Side-chain changes in a minibinder against a Spiroplasma DivIVA domain-containing protein

The starting design is a helical minibinder of 83 residues that lays its second and third helices against the target, a DivIVA domain-containing protein from an unclassified Spiroplasma. All structures and binding outcomes here are computed predictions, and none has been measured.

Target sequence: MKNDNSFKLAKEDILEKKFQINFKGYDAQEVDRFLDIVQKDYDAFNKIMETHIDEISRLKEKLKEIIEEHEKLKSNYEIVMQQRDKLEEKGLRNVDIINRLSKLESKVNK

Starting binder sequence: GLSPEQREILREQKRRGRRAIREAAKQGSPEARQDAFQAVLRDADRSLEENGVSPIKSQNMLAFLMLEMRDFLRDPAAAAASS

Computed backbone of the complex, before any changes:
Amino acid sequence: MKNDNSFKLAKEDILEKKFQINFKGYDAQEVDRFLDIVQKDYDAFNKIMETHIDEISRLKEKLKEIIEEHEKLKSNYEIVMQQRDKLEEKGLRNVDIINRLSKLESKVNK
Amino acid sequence: GLSPEQREILREQKRRGRRAIREAAKQGSPEARQDAFQAVLRDADRSLEENGVSPIKSQNMLAFLMLEMRDFLRDPAAAAASS
Repeated sequence: MKNDNSFKLAKEDILEKKFQINFKGYDAQEVDRFLDIVQKDYDAFNKIMETHIDEISRLKEKLKEIIEEHEKLKSNYEIVMQQRDKLEEKGLRNVDIINRLSKLESKVNK
Repeated sequence: GLSPEQREILREQKRRGRRAIREAAKQGSPEARQDAFQAVLRDADRSLEENGVSPIKSQNMLAFLMLEMRDFLRDPAAAAASS
């Protein structure tokens, strides 16, 4: 597919290429000329592929960092929730103690 | 990158292509060599498609295969002797 100016050839150009044949064989100039274009496109494809591989590696490292940070936050959240639960338990004990003292105070005053 | 299975498929297509080119070179006819050359490329394209290789990777592999045939296309007698 020749969809922009980045590459000279489409797949069909490679598959369907026929070189001029004379009594000595193929036209060497035509062969060299076409293969130079093929080489140029091949090198461009490989450079683009190399760029994509590098970007994939960079994205994988970033994903690893995000996963590690998520686990750290999850651990911290669990610690904070445990401390919240302890404070709620202490609050319920304090209310219970106050209620018991109030009952005792009302019995003494009657 | 390519899976180990995809790499093995491409390796096999390269072997088959090189073998077919060597056999065509023994025939000596430019027309027979061009027919064999085109058949090698079409067979490779079909195999890559059947094995799920993306169109852009397929084009790149066909380009590689054609470039490996450069010496054969320029001097078939020398290529046949060296194979």

The binder's second helix meets the target loop running from Lys17 to Tyr26, and its Asp45 forms a salt bridge with target Lys11. The third helix lies along a largely hydrophobic surface that includes target Phe34, Leu35, Val38, Tyr42 and Phe45, with binder Arg74 pairing with target Asp32 at one end. All mutations below are in the binder.

For the Phe64→Leu variant, the interface is predicted to bind better than that of the starting design. Both side chains rest on target Tyr42, so the local contacts do not explain the gain. Farther away, binder Arg33 and Phe37 pick up contacts with target Tyr26 while Pro30 and Gln34 lose backbone hydrogen bonds to it, suggesting a small shift in how the binder sits. Leu64 is carried forward.

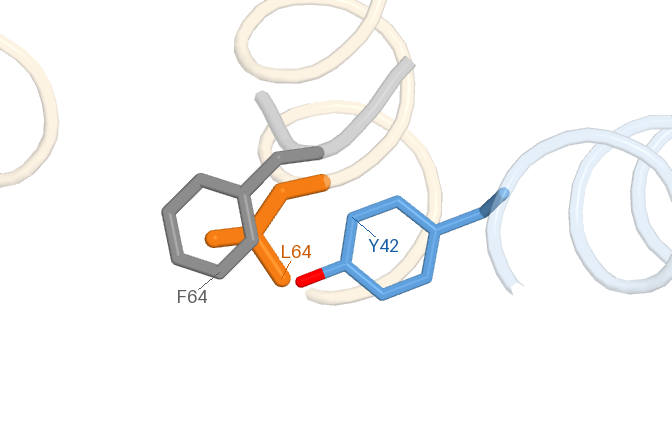
Phe64→Leu beside target Tyr42, with the old side chain in gray, the new one in orange and the target in blue. These views use one predicted model apiece and draw its polar contacts as dashes; the text goes by what most predictions agree on, which may be fewer bonds.

Arg33→Tyr + Arg74→His + Pro76→Gln is predicted to reduce affinity sharply, and the variant has no reliable placement on the target. Arg33 had lain against the target loop at Ile21, Gly25 and Tyr26, and Arg74 had paired with target Asp32, a salt bridge that the shorter, mostly neutral histidine is unlikely to keep. Disturbing both sites may be the cause.

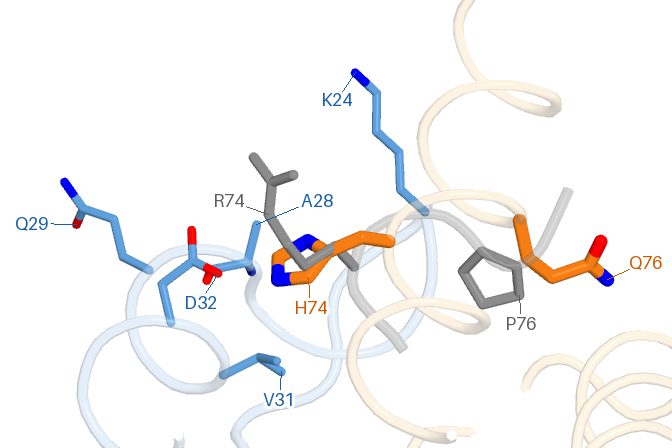
Arg74→His and Pro76→Gln laid onto the earlier design's pose, near target Lys24, Val31 and Asp32.

With Ile21→Phe + Asp45→Ser in place, predicted binding is far weaker than for the best design so far. Binder Ile21 had touched target Tyr26, whereas phenylalanine finds no stable partner. Ser45 still meets target Leu15 and hydrogen-bonds to target Lys11, but has no charge for a salt bridge. Either loss could account for the decline.

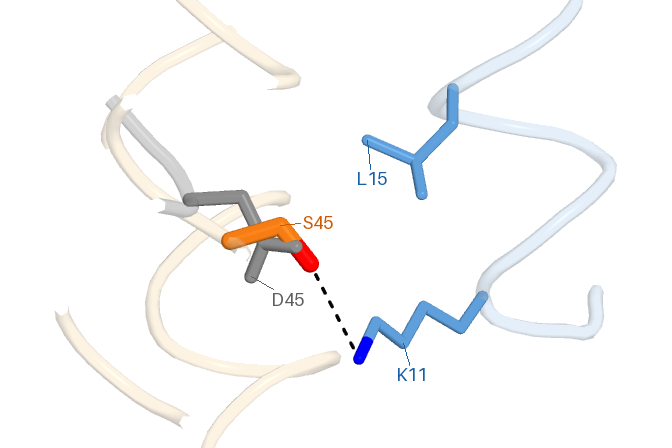
Asp45→Ser with target Lys11 and Leu15.

The binder bearing Arg33→Gln + Ile56→Phe + Ala63→Leu is expected to engage the target more tightly than the best design so far. Ile56 had no consistent contact in that design, but Phe56 reaches target Phe45, Ile48 and Met49. Ala63 had only grazed the surface, whereas Leu63 settles among target Ile14, Val38, Asp41, Tyr42 and Phe45. Gln33 keeps the backbone hydrogen bond to target Tyr26. Burying more hydrophobic surface is a plausible reason for the gain, though no single mutation can be credited. All three are kept.

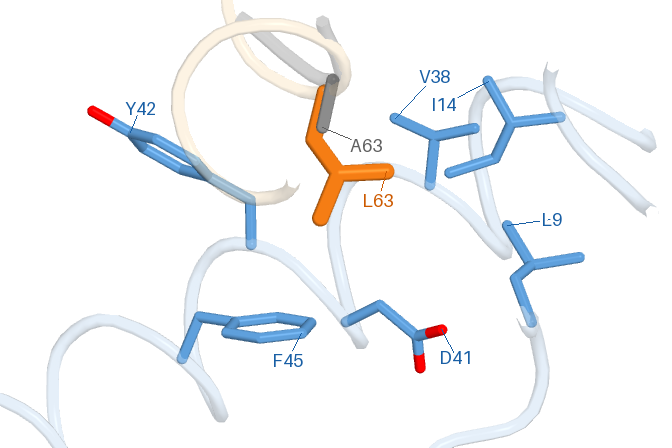
Ala63→Leu among target Ile14, Val38, Asp41, Tyr42 and Phe45.

For Phe37→Val + Leu64→Trp + Arg70→Ile, the modelled interface binds much worse, and no convincing complex emerges. Phe37 had covered target Lys17, Phe19 and Tyr26, a span probably too wide for valine. Isoleucine cannot replace the salt bridges from Arg70 to target Asp32 and Asp36, and tryptophan may crowd target Tyr42.

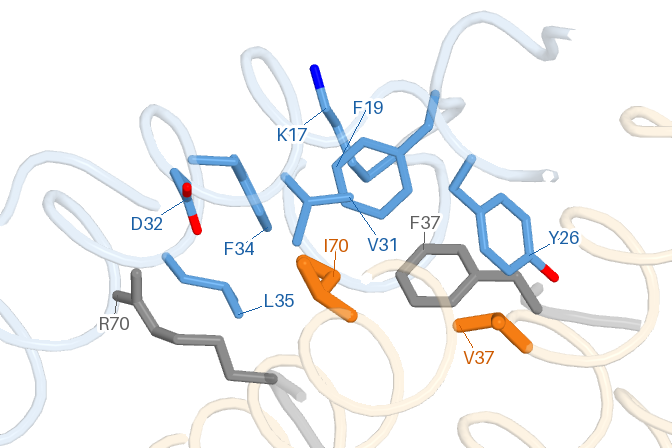
Arg70→Ile and Phe37→Val laid onto the earlier design's pose, near target Phe19, Tyr26, Asp32 and Leu35.

The Leu41→Phe + Met66→Arg variant is computed to lower affinity greatly, leaving the binder's position uncertain. Both original residues had touched target Ile14, and Met66 also met target Phe34 and Val38. Burying a charge among these nonpolar side chains is likely to be costly, although the extra bulk at position 41 may contribute.

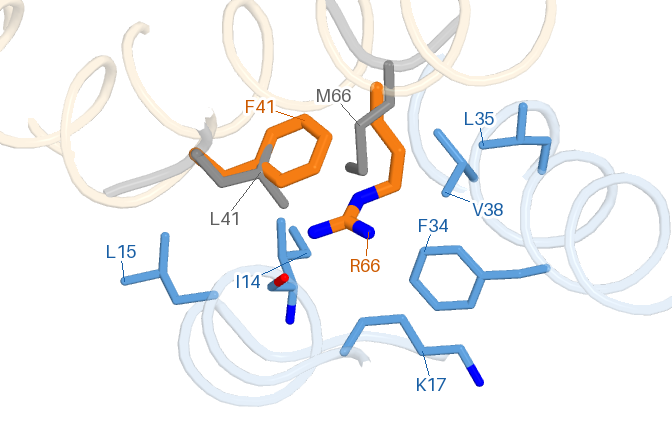
Met66→Arg and Leu41→Phe laid onto the earlier design's pose, near target Ile14, Phe34 and Val38.

With Leu63→Ile + Arg70→Gln + Leu73→Val, predicted binding is much weaker, and the model finds no dependable arrangement. Glutamine removes the charge facing target Asp32 and Asp36. Isoleucine and valine branch close to the backbone, so they suit a helix less well than leucine and may fit differently against target Val38 and Tyr26, respectively. These effects cannot be separated here.

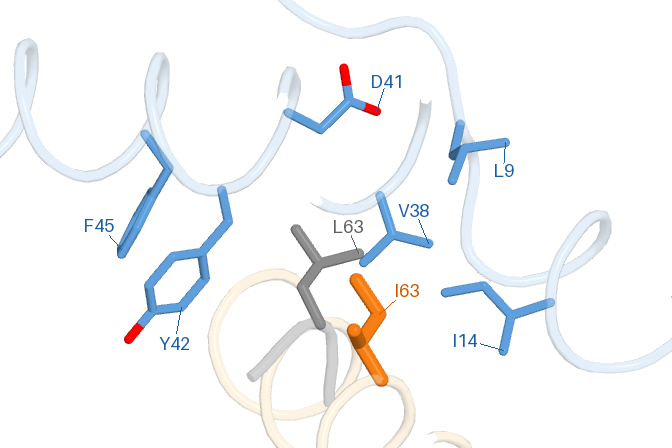
Leu63→Ile with target Ile14, Val38, Tyr42 and Phe45.

The binder bearing Leu63→Met is predicted to hold the target about as tightly as the best design so far. Methionine touches the same target residues as leucine, so a flexible side chain of similar size seems to fill this pocket equally well. Leu63 stays.

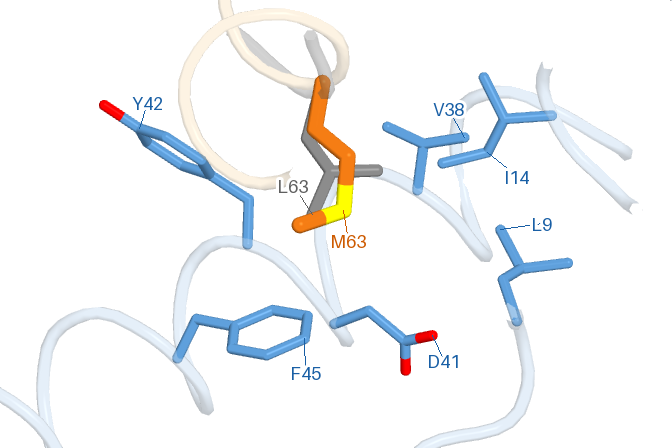
Leu63→Met among target Ile14, Val38, Asp41, Tyr42 and Phe45.

For the Met66→Tyr variant, the computed interface binds essentially no differently. Tyrosine preserves the contacts with target Ile14, Phe34 and Val38 and adds Leu35. The site apparently has room for an aromatic ring, but the added contact brings no clear benefit, and Met66 is retained.

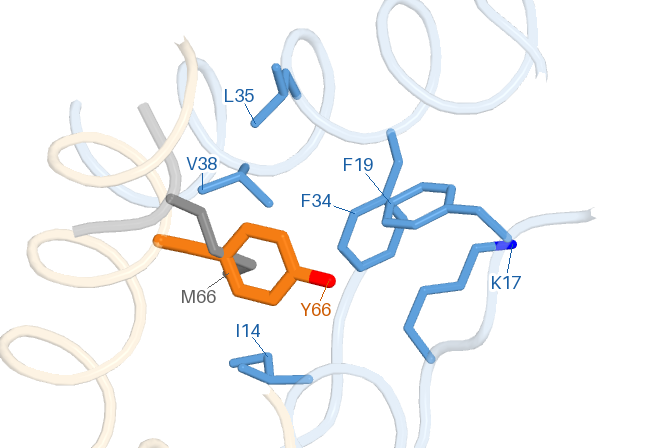
Met66→Tyr with target Ile14, Phe34, Leu35 and Val38.

Arg42→Leu + Arg70→Ser + Leu73→Met is predicted to be an affinity-reducing change. Leu42 sits more closely on target Leu15 than arginine did, and Met73 trades target Tyr26 for Phe19 and Leu35. Ser70 still touches target Leu35 but loses the salt bridges to Asp32 and Asp36. The new nonpolar contacts may be too little to offset those losses.

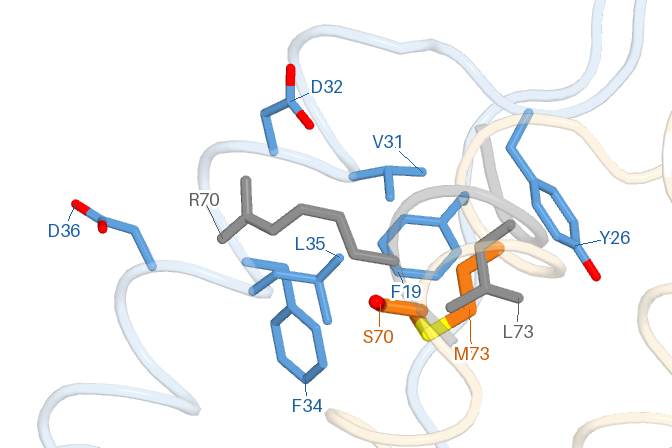
Leu73→Met and Arg70→Ser near target Phe19, Tyr26, Asp32, Leu35 and Asp36.

With Gln38→Tyr + Gln59→Ile + Asn60→Val in place, modelled binding is far weaker, with no trustworthy docked structure. Gln38 and Gln59 had hydrogen-bonded to the target backbone at Glu16 and Leu9, and Asn60 to target Asn46. Isoleucine and valine side chains cannot form such bonds, and tyrosine has a very different reach. Stripping these polar contacts together may cost the binder its alignment.

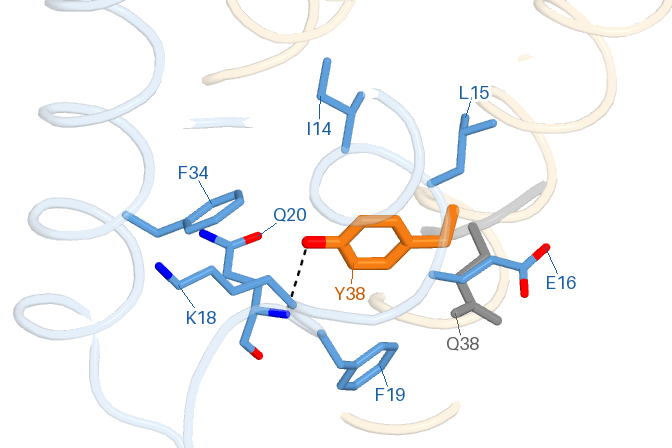
Gln38→Tyr near target Glu16, Lys18 and Phe19.

The binder bearing Pro55→Leu + Leu73→Asn is expected to engage the target far less tightly, and its placement becomes unreliable. Pro55 had only brushed target Lys11, but proline near the start of a helix can help set its geometry. Leu73 had rested on target Tyr26, and the small, polar asparagine is probably a poor partner for that ring.

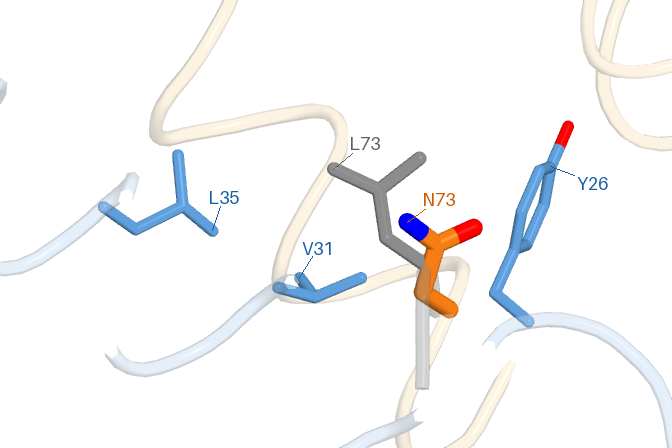
Leu73→Asn near target Tyr26, Val31 and Leu35.

For Lys57→Ile + Arg70→Phe, the interface is predicted to bind worse. Ile57 gives up the lysine's contact with target Met49 and scarcely reaches target Phe45. Phe70 keeps the contact with target Leu35 but cannot pair with Asp32 or Asp36. Every replacement of Arg70 has accompanied a predicted decline, which suggests that its charge is useful, although it has never been changed alone.

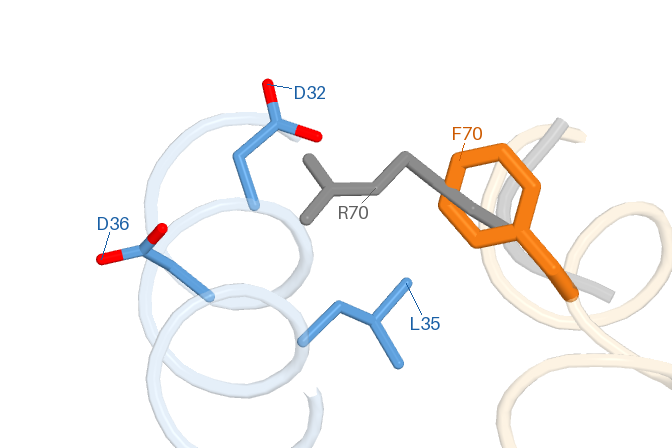
Arg70→Phe with target Asp32, Leu35 and Asp36.

The Leu63→His variant is computed to be roughly affinity-neutral. Histidine meets the same target residues as leucine, including Asp41 and Tyr42. The pocket therefore seems to accept some polarity in a side chain that fills it, perhaps because its lining is partly polar. Leu63 again stays.

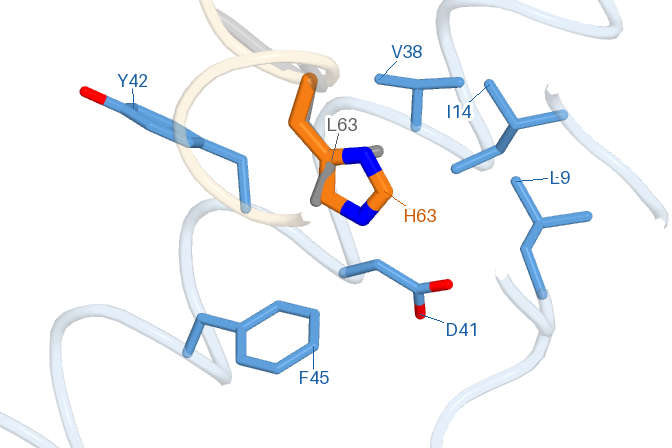
Leu63→His among target Ile14, Val38, Asp41, Tyr42 and Phe45.

With Asn60→Gly + Pro76→Lys in place, predicted binding is stronger than for the best design so far. Glycine gives up the hydrogen bond to target Asn46 and most of the contact with target Tyr42 and Phe45, while Lys76 touches target Tyr26 as proline did. These contacts do not explain the gain. The binder may settle differently, since its Gln33 gains a hydrogen bond to target Tyr26 and its Gln59 one to the backbone of target Lys11, while others are lost. Both mutations are carried forward.

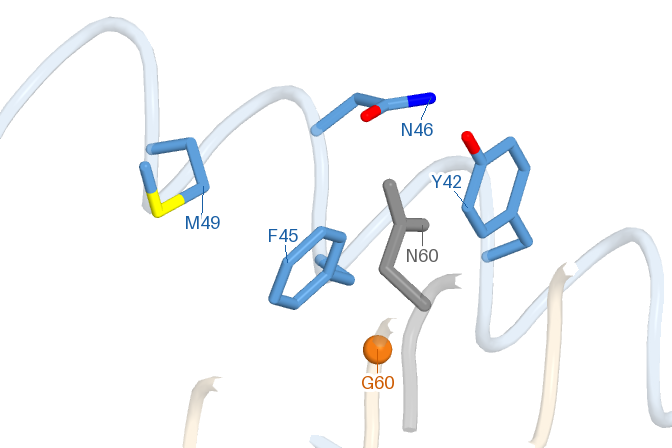
Asn60→Gly near target Tyr42, Phe45 and Asn46.

The binder bearing Leu63→Glu + Leu73→Asn + Arg74→Trp is predicted to grip the target much less tightly. Glu63 occupies the pocket and hydrogen-bonds to the backbone of target Tyr42, but brings a negative charge close to target Asp41. Asn73 loses hold of target Phe19 and Tyr26, and Trp74 exchanges the salt bridge with target Asp32 for contact with Tyr26. Repulsion, lost packing and the missing ion pair could each contribute.

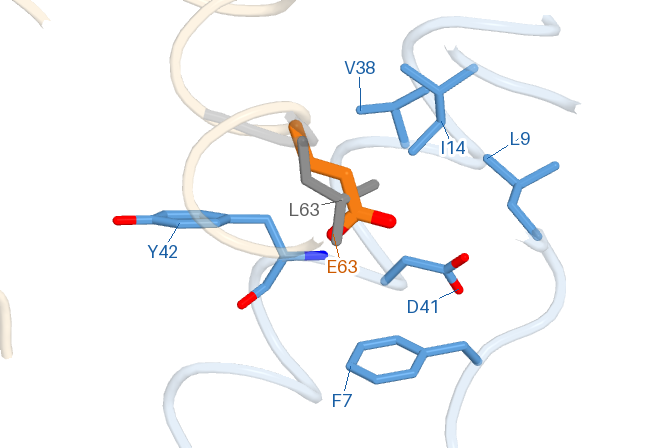
Leu63→Glu with target Ile14, Val38, Asp41 and Tyr42.

For Gly1→Ser + Leu64→Phe + Lys76→Pro, the modelled interface binds about the same, and the mutations are not adopted. Position 1 stays at the fringe near target Ile56, position 64 on target Tyr42 and position 76 on target Tyr26. Two earlier mutations are reversed here without clear cost, so Leu64 and Lys76 appear dispensable in this setting, unless the changes offset one another.

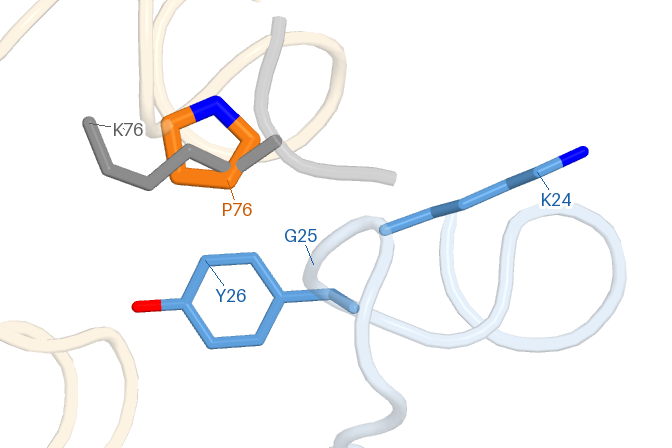
Lys76→Pro near target Lys24, Gly25 and Tyr26.

The best design overall carries Arg33→Gln + Ile56→Phe + Asn60→Gly + Ala63→Leu + Phe64→Leu + Pro76→Lys. It is predicted to bind far better than the starting design, with a confidently modelled interface.

Final binder sequence: GLSPEQREILREQKRRGRRAIREAAKQGSPEAQQDAFQAVLRDADRSLEENGVSPFKSQGMLLLLMLEMRDFLRDKAAAAASS

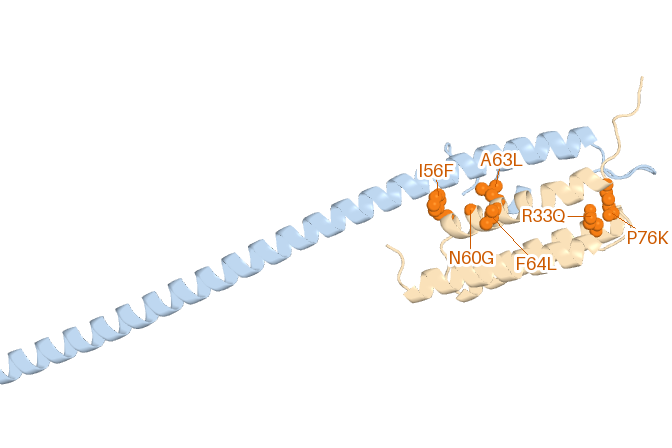
The whole final complex, with the target in pale blue, the binder in pale orange and the side chains that differ from the start as orange spheres.

The predictions favor a well-filled hydrophobic face along the binder's third helix. This means phenylalanine at position 56 against target Phe45, Ile48 and Met49, and leucine, methionine or histidine at 63 among target Ile14, Val38 and Tyr42. Methionine or tyrosine suits position 66 over target Phe34 and Val38, and leucine suits 73 against target Phe19 and Tyr26. Position 60 can be as small as glycine, and 64 accepts leucine or phenylalanine.

Around that face, the predictions favor keeping the polar partners: binder Asp45 for target Lys11, Gln38 and Gln59 for the target backbone, and Arg74 for target Asp32. Arg70 also belongs here, although in the final complex it lies on target Leu35 and hydrogen-bonds to Gln39 instead of forming its earlier salt bridges. The changes to avoid are an acid at 63 beside target Asp41, a positive charge at 66, a small or polar residue at 73, and the loss of these polar partners. Those cautions come from variants with several mutations, so they are less certain than the tolerances shown by single changes at 63 and 66.